# Mutating a nanobody against a ParE-like toxin

A glutamate on one strand of the target forms salt bridges with an arginine and a lysine in the nanobody's framework. The target is a ParE-like toxin domain-containing protein from a bacterial type II toxin-antitoxin system. Every structure and effect on binding here comes from computation, not experiment.

Target: MRMFEIRSAKAVRKDLKKLSPEVLKNIKTVHFRNIRENPFQPDELGYAFKGMRSCHFSHKGTSYRIIYEIFEKDELIVIVMIGHREGFYEKLKRRLI

Starting nanobody: EVQLVESGGGTVQPGGSLRLSCEVSGTILVFYNLGWDRQAPGKQRELVATITGFGFAKYADSVKGRFAISRDKDKNTVYLEMNNLKPEDTAVYYCDVGRNPLFSDDNERSWGQGTQVTVSS

Modelled complex:
Amino acid sequence: MRMFEIRSAKAVRKDLKKLSPEVLKNIKTVHFRNIRENPFQPDELGYAFKGMRSCHFSHKGTSYRIIYEIFEKDELIVIVMIGHREGFYEKLKRRLI
Amino acid sequence: EVQLVESGGGTVQPGGSLRLSCEVSGTILVFYNLGWDRQAPGKQRELVATITGFGFAKYADSVKGRFAISRDKDKNTVYLEMNNLKPEDTAVYYCDVGRNPLFSDDNERSWGQGTQVTVSS
Repeated sequence: MRMFEIRSAKAVRKDLKKLSPEVLKNIKTVHFRNIRENPFQPDELGYAFKGMRSCHFSHKGTSYRIIYEIFEKDELIVIVMIGHREGFYEKLKRRLI
Repeated sequence: EVQLVESGGGTVQPGGSLRLSCEVSGTILVFYNLGWDRQAPGKQRELVATITGFGFAKYADSVKGRFAISRDKDKNTVYLEMNNLKPEDTAVYYCDVGRNPLFSDDNERSWGQGTQVTVSS
């Protein structure tokens, strides 16, 4: 059984700082673990971002996304962006392209 | 510690195709942005194509629509597919590598030894 290491892009530090302490705790204790244990389960993005995955969750009525890519040979998951749903595609494009 | 090995050059007729390869060792591709430069005799080195560690490509105007850059994460390799080759594409092609700015502020770049592409009738 594979165990994936999680690494984050530098800009994710600022993403995390924008989140409430409750959401941050939920991400670190539940969602990163779920991604590490089942990295292929969340939906794959389409179009320009095909191959990347989006973990979706809600907290107190706000929808959030964790975007990552899997580097399977290297047993590595790279977190690219964390934020809420509004303007998500444009923000991802600005960061990656 | 990052090492680059270019291959795939050769001689072709105008309109022909070649596929260049750049095998990267000592790292994981996501941490780097890669590209291909070329230099013809008597000319300055020019950037041909780039690909980010996440697979997003950009091209020089002179090669758009004819060349395609891609990566294979499992082989740690970047490719340049060159189609409809013209005599003016004749050059030594160099794989270049620099840090992915999403992970590092280091601006240093390294190049391989190059592979010759010759387009002649």

Numbering is sequential along each chain and follows no antibody scheme. The glutamate is target Glu69, and its partners are binder Arg71 and Lys73. The binder's CDR loops cover a largely hydrophobic surface nearby. Each variant is made from the current lead, initially the starting nanobody, and compared with it.

## 1. F103S+S104F

In CDR3, Phe103 rests on target Ala9 and Val78, while Ser104 grazes target Lys10. In the F103S+S104F variant, the predicted interaction is greatly weakened. No reliable pose emerges, but moving the ring along by one position apparently fails to replace its packing.

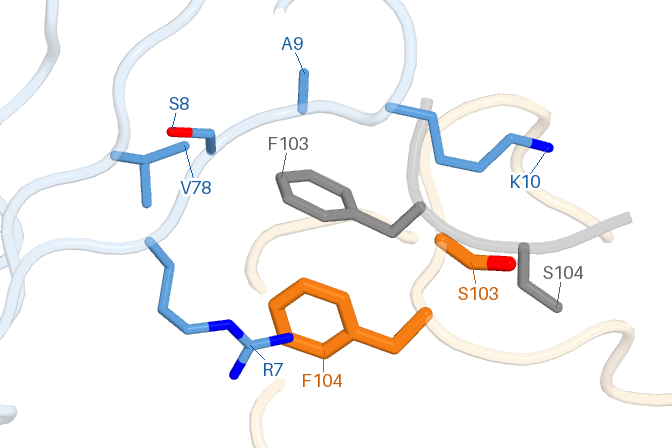
F103S+S104F is laid onto the earlier design's pose, with old side chains gray, new ones orange, and target Arg7, Ser8, Ala9, Lys10 and Val78 blue. Dashes in these pictures mark polar contacts in a single prediction; only those that persist from model to model count as bonds in the text.

## 2. V30S+F31E

The binder is altered by V30S+F31E in CDR1, where Val30 contacts target Phe71 and Val78, and Phe31 contacts target Arg7 and Leu76. Its modelled grip loosens sharply, and its placement becomes uncertain. Lost nonpolar packing probably outweighs any attraction between the new glutamate and Arg7.

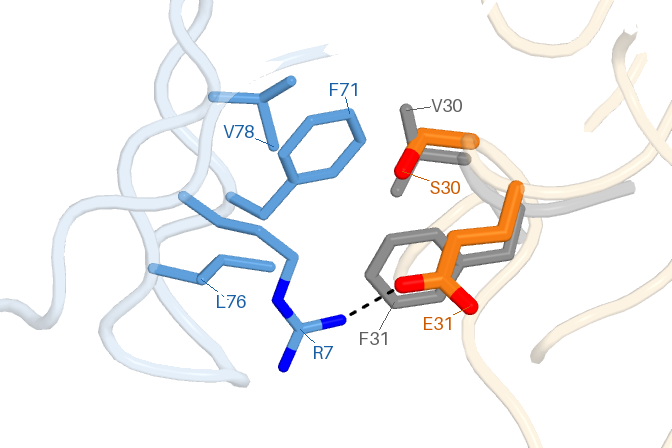
V30S+F31E is shown with target Arg7, Phe71, Leu76 and Val78.

## 3. F103Q+S104N

Amides replace binder Phe103, which lies against target Ala9 and Val78, and Ser104, at the fringe of target Lys10. Predicted affinity following F103Q+S104N decreases steeply. There is no dependable structure to inspect, though glutamine is plausibly too polar for that patch.

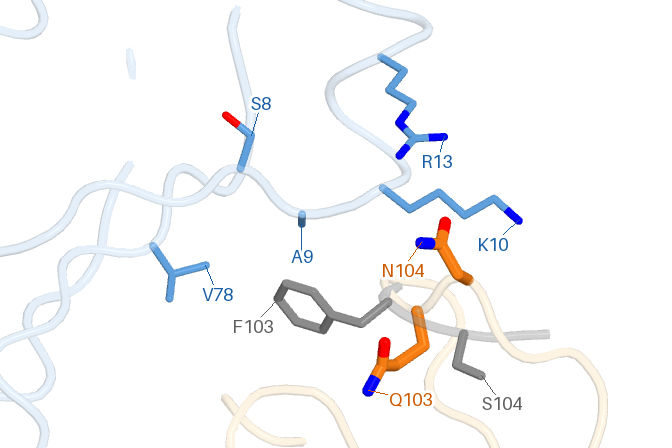
F103Q+S104N is shown with target Ser8, Ala9, Lys10, Arg13 and Val78.

## 4. F31I+F56G

Binder Phe31 meets target Arg7 and Leu76, while Phe56 in CDR2 sits among target Ala48, Phe49, Met52, Leu96 and Ile97. Should the binder carry F31I+F56G, its affinity is expected to fall a long way. The pose is unresolved. Glycine would leave a hydrophobic cluster uncovered, although either mutation could contribute.

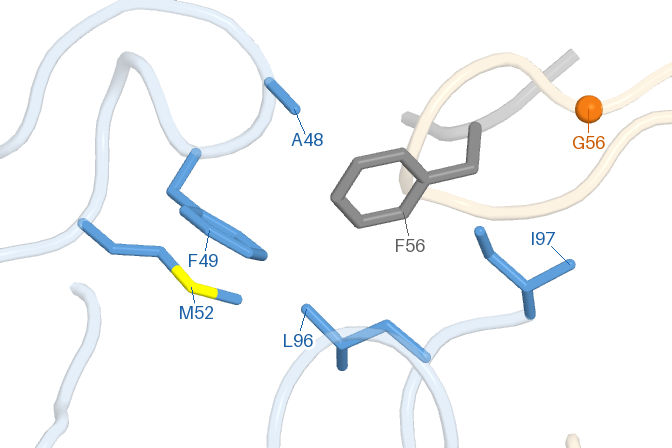
F56G is shown with target Ala48, Phe49, Met52, Leu96 and Ile97.

## 5. V30Y

Tyrosine replaces binder Val30, a small side chain against target Phe71 and Val78. In the V30Y variant, the computed interaction is much weaker.

Tyr30 keeps both partners, and binder Asp74 now touches target Lys73. However, binder Ile28 loses target Leu76, binder Phe54 loses target Val78, and the salt bridge from binder Arg71 to Glu69 breaks. The larger ring seems to push the binder out of register.

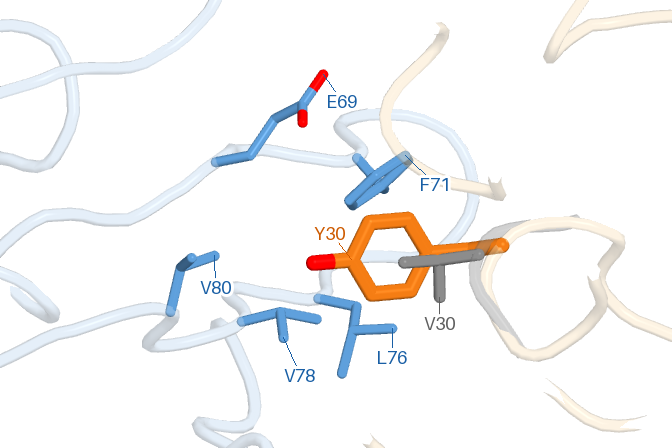
V30Y is shown with target Glu69, Phe71, Leu76, Val78 and Val80.

## 6. F31D+D105W

F31D+D105W removes the binder's ring from target Arg7 and Leu76, along with the CDR3 carboxylate that pairs with target Lys10. The predicted grip is far looser, with no trustworthy pose. Giving up both packing and a salt bridge is the likely cost.

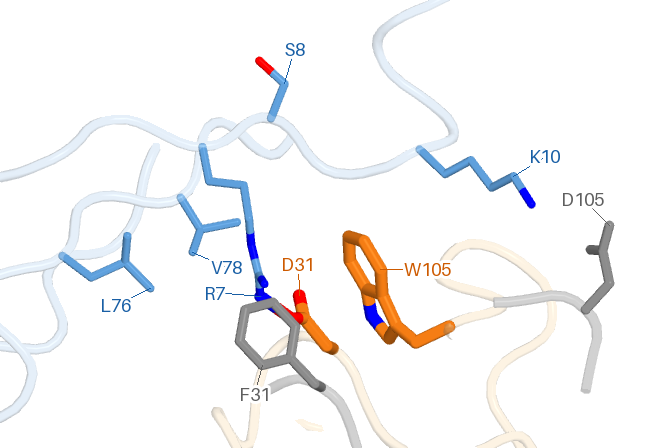
F31D+D105W is shown with target Arg7, Ser8, Lys10, Leu76 and Val78.

## 7. F56M+D105Q

Binder Phe56 occupies the cluster around target Met52, and binder Asp105 pairs with target Lys10. Modelled affinity following F56M+D105Q decreases greatly.

Met56 retains only target Leu96, Gln105 scarcely reaches Lys10, and binder Ile28 loses target Leu76. A flexible chain seems to cover less than the ring does, and a neutral amide cannot form the salt bridge.

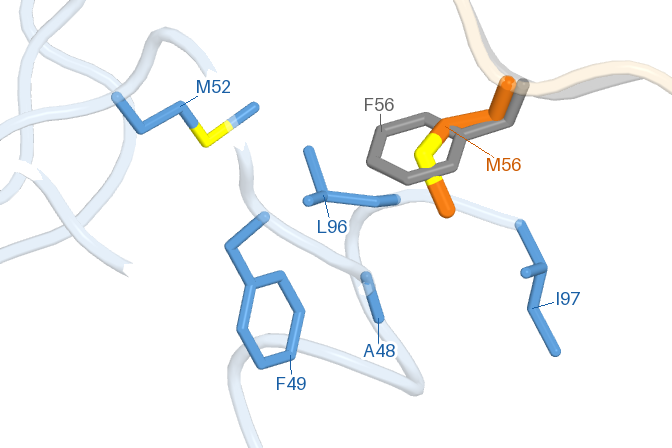
F56M is shown with target Ala48, Phe49, Met52, Leu96 and Ile97.

## 8. I28P+L34I

In CDR1, Ile28 leans on target Asp74 and Leu76, while Leu34 has no lasting target contact. With I28P+L34I, affinity is predicted to rise, and this variant becomes the current lead.

Pro28 keeps the same partners and Ile34 gains none, so contacts do not explain the improvement. Proline may stiffen the loop, or isoleucine may adjust internal packing.

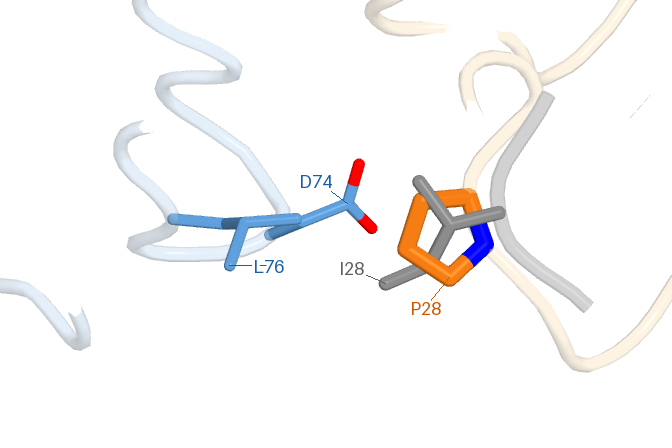
I28P is shown with target Asp74 and Leu76.

## 9. P28H+F54N

Binder Pro28 touches target Asp74 and Leu76, and Phe54 in CDR2 spans target Met52, Val78, Val80 and Leu96. In the P28H+F54N variant, the predicted interaction is severely weakened.

His28 keeps its partners, adds target Phe71 and hydrogen-bonds to Asp74, and binder Phe103 gains target Ser8. Asn54 exchanges all the ring's packing for a hydrogen bond to Glu69. The new polar bonds probably cannot repay the lost hydrophobic burial.

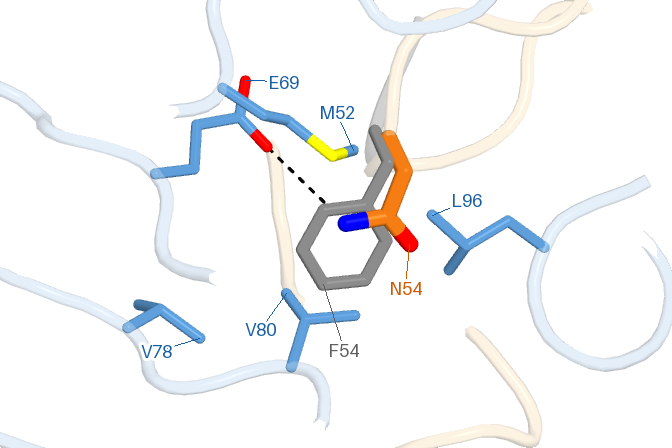
F54N is shown with target Met52, Glu69, Val78, Val80 and Leu96.

## 10. N33I

The binder is altered by N33I, at a CDR1 position with no persistent target contact. Its computed grip tightens, and N33I joins the current lead.

Ile33 does not engage the target either, but binder Phe54 gains target Glu69 and Phe71, and binder Phe103 gains target Ser8. The effect looks indirect, perhaps through a nonpolar side chain supporting the neighboring loops.

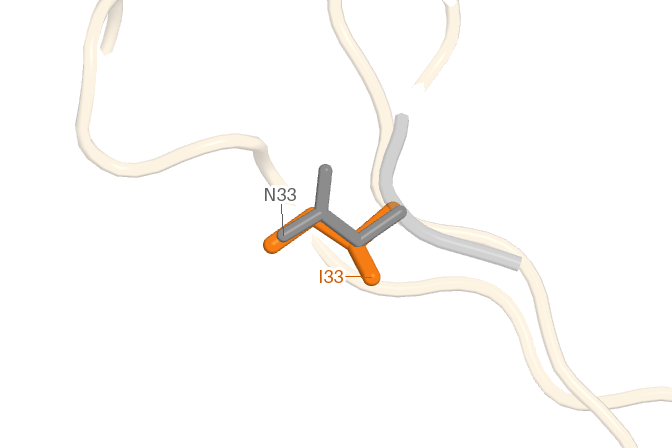
N33I is shown, with no target residue close enough to draw.

## 11. L29I+D106S

Neither Leu29 in CDR1 nor Asp106 in CDR3 holds a stable contact with the target. Predicted affinity following L29I+D106S increases, and both mutations enter the current lead. The new residues also lack stable partners, so the contacts explain neither the gain nor which mutation supplies it.

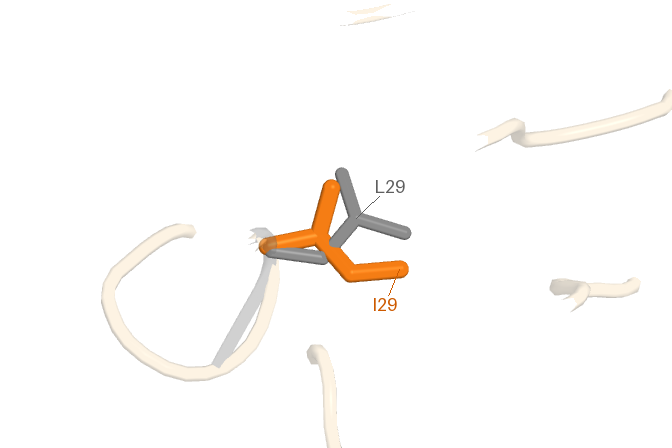
L29I is shown, with no target residue within drawing range.

## 12. G53R+L102M

Gly53 in CDR2 just brushes target Phe71. In the current lead, Leu102 in CDR3 lies against target Ala9 and Arg95 and shares a backbone hydrogen bond with target Lys10. Should the binder carry G53R+L102M, its affinity is expected to fall sharply. No credible pose results. Arginine may be too bulky for the glycine's place, but methionine could also contribute.

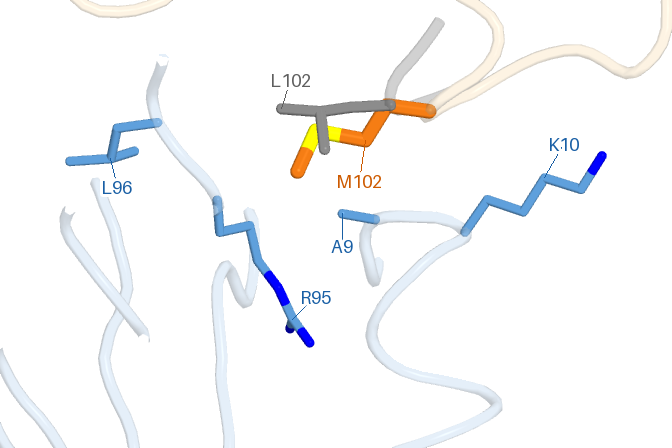
L102M is shown with target Ala9, Lys10, Arg95 and Leu96.

## 13. F54Y+L102A

Binder Phe54 now reaches target Met52, Glu69, Phe71, Val78, Val80 and Leu96, while binder Leu102 covers target Ala9 and Arg95. In the F54Y+L102A variant, the modelled interaction is far weaker.

Tyr54 keeps only Met52, Val80 and Leu96, Ala102 keeps only the backbone bond, and binder Phe56 loses target Phe49. The hydroxyl may displace the ring, and alanine is probably too short to pack.

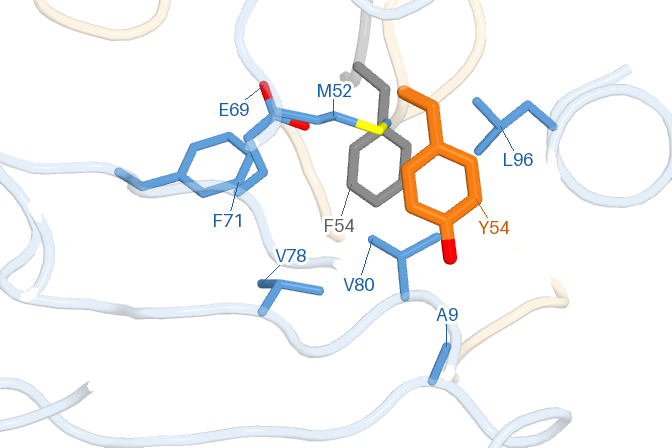
F54Y is shown with target Ala9, Met52, Glu69, Phe71, Val78, Val80 and Leu96.

## 14. G53S

G53S adds a small side chain where binder Gly53 skims target Phe71. The predicted grip loosens greatly.

Ser53 finds no steady partner, and binder Phe54 loses Phe71, although binder Phe56 picks up target Ala48. Together with the arginine variant, this suggests that the loop needs glycine's small size or backbone freedom.

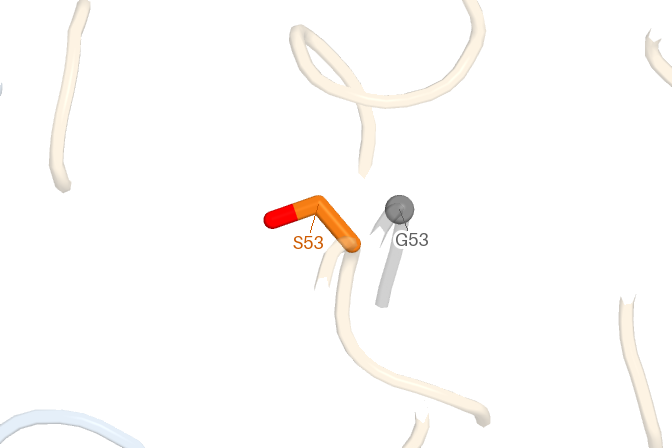
G53S is shown, with no target residue near enough to include.

## 15. P28W+F54R

Binder Pro28 sits by target Asp74 and Leu76, and binder Phe54 covers the patch around target Val78 and Val80. Computed affinity following P28W+F54R decreases steeply, and the binding geometry is uncertain. Burying a charge among nonpolar residues is probably costly even with Glu69 nearby, and tryptophan may crowd CDR1.

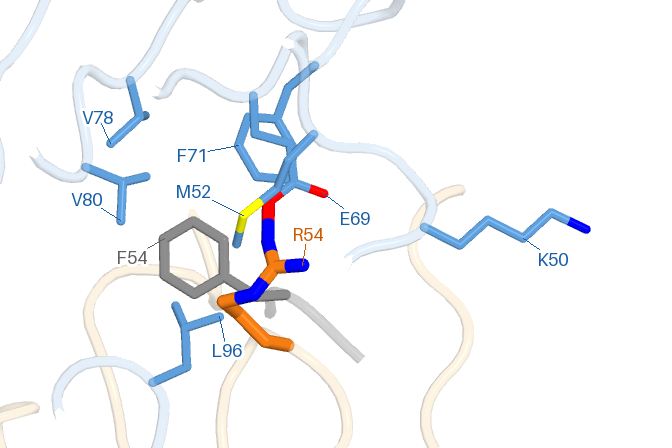
F54R is shown with target Lys50, Met52, Glu69, Phe71, Val78, Val80 and Leu96.

## 16. F56W+K58R

In CDR2, Phe56 contacts target Phe49, Met52, Leu96 and Ile97, and Lys58 lightly meets Ile97. With F56W+K58R, affinity is predicted to fall, plainly but not drastically.

Both new residues keep their predecessors' contacts, but binder Phe54 loses Leu96. Tryptophan seems to preserve the aromatic packing while nudging the neighboring ring, though its effect is not separated from the arginine's.

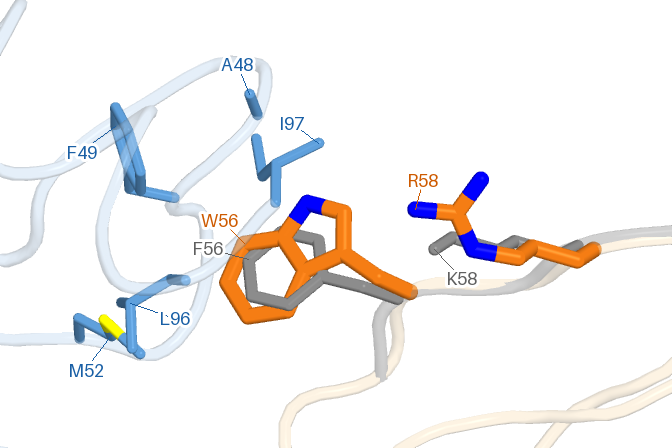
F56W+K58R is shown with target Ala48, Phe49, Met52, Leu96 and Ile97.

## 17. K58M+L102F

Binder Lys58 grazes target Ile97, and binder Leu102 rests on target Ala9 and Arg95. In the K58M+L102F variant, the predicted interaction is greatly weakened.

Phe102 keeps those partners and the backbone bond, and adds target Leu96. Met58 has no lasting contact, and binder Phe54 loses target Phe71. Extra bulk at 102 may disturb the fit nearby, or the lysine's charge may matter.

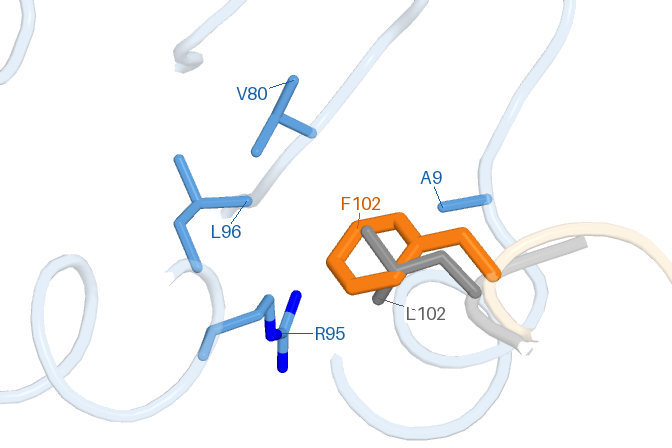
L102F is shown with target Ala9, Val80, Arg95 and Leu96.

## 18. F31Q

The binder is altered by F31Q alone, replacing the ring against target Arg7 and Leu76. Its modelled grip becomes much looser.

Gln31 makes only a glancing contact with Arg7. Binder Phe54, Leu102 and Phe103 also lose target Leu96, Ala9 and Ser8, respectively. The ring appears to help seat the other loops as well as its own.

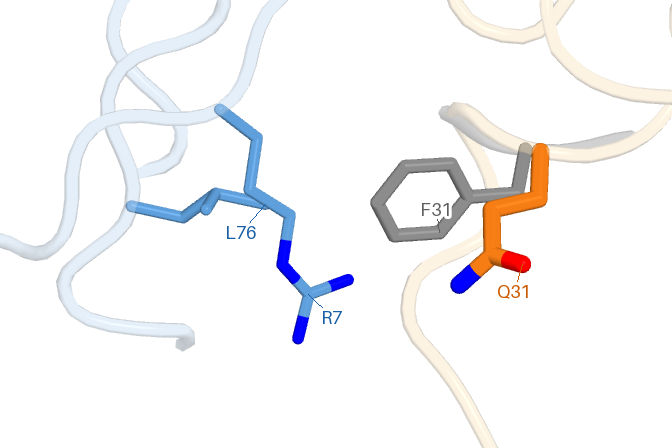
F31Q is shown with target Arg7 and Leu76.

## 19. F103E

Glutamate replaces binder Phe103, which lies over target Ser8, Ala9 and Val78. Predicted affinity following F103E decreases sharply, leaving no reliable pose. A carboxylate probably suits this uncharged patch poorly, and the single mutation supports the idea that losing the ring also hurts the serine and glutamine variants.

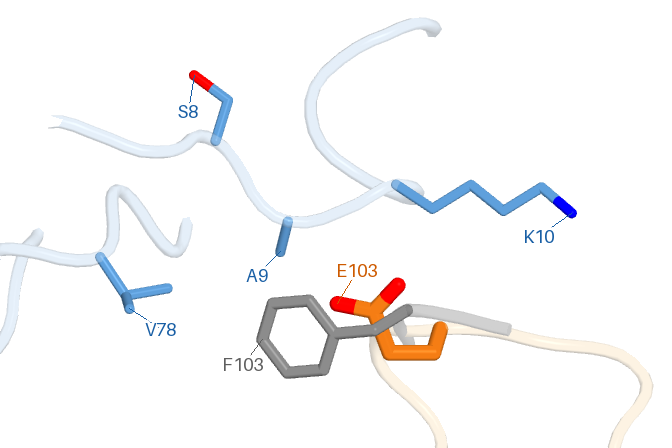
F103E is shown with target Ser8, Ala9, Lys10 and Val78.

## The final design and what the target favors

The best design is variant 11, which carries I28P+L29I+N33I+L34I+D106S. It is predicted to bind far better than the starting nanobody, and its interface is modelled with confidence.

Final nanobody: EVQLVESGGGTVQPGGSLRLSCEVSGTPIVFYIIGWDRQAPGKQRELVATITGFGFAKYADSVKGRFAISRDKDKNTVYLEMNNLKPEDTAVYYCDVGRNPLFSDSNERSWGQGTQVTVSS

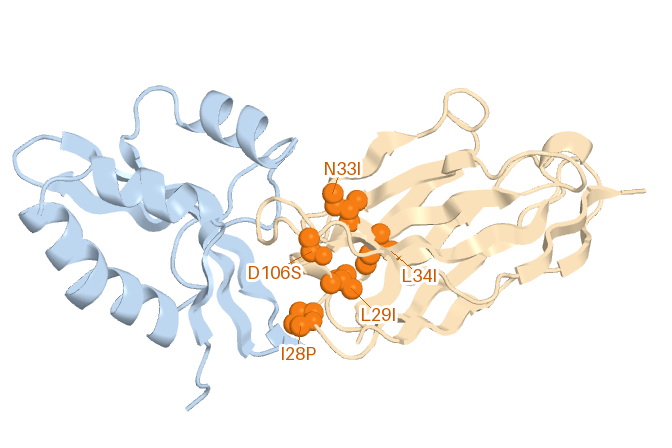
The whole final complex is shown with the target pale blue, the binder pale orange, and side chains that differ from the start as orange spheres.

The predictions favor phenylalanines in every CDR. Binder Phe54 and Phe56 cover the hydrophobic surface around target Met52 and Leu96, Phe31 lies on target Arg7 and Leu76, and Phe103 covers target Ser8, Ala9 and Val78. Aliphatic residues complete the binder's packing: proline at 28, valine at 30 and leucine at 102, with glycine preferred at 53.

The favored design also keeps salt bridges from binder Arg71 and Lys73 to target Glu69, and from binder Asp105 to target Lys10. Their individual worth is uncertain, since the framework pair is never mutated and Asp105 changes only alongside a ring.

The predicted gains come from changes around these anchors, mostly at positions with no steady target contact, with isoleucine at 33 the only one isolated. The predictions disfavor polar or charged replacements for the rings, any tested side chain at 53, and variants that add bulk at 30, 56 or 102, even when new contacts appear.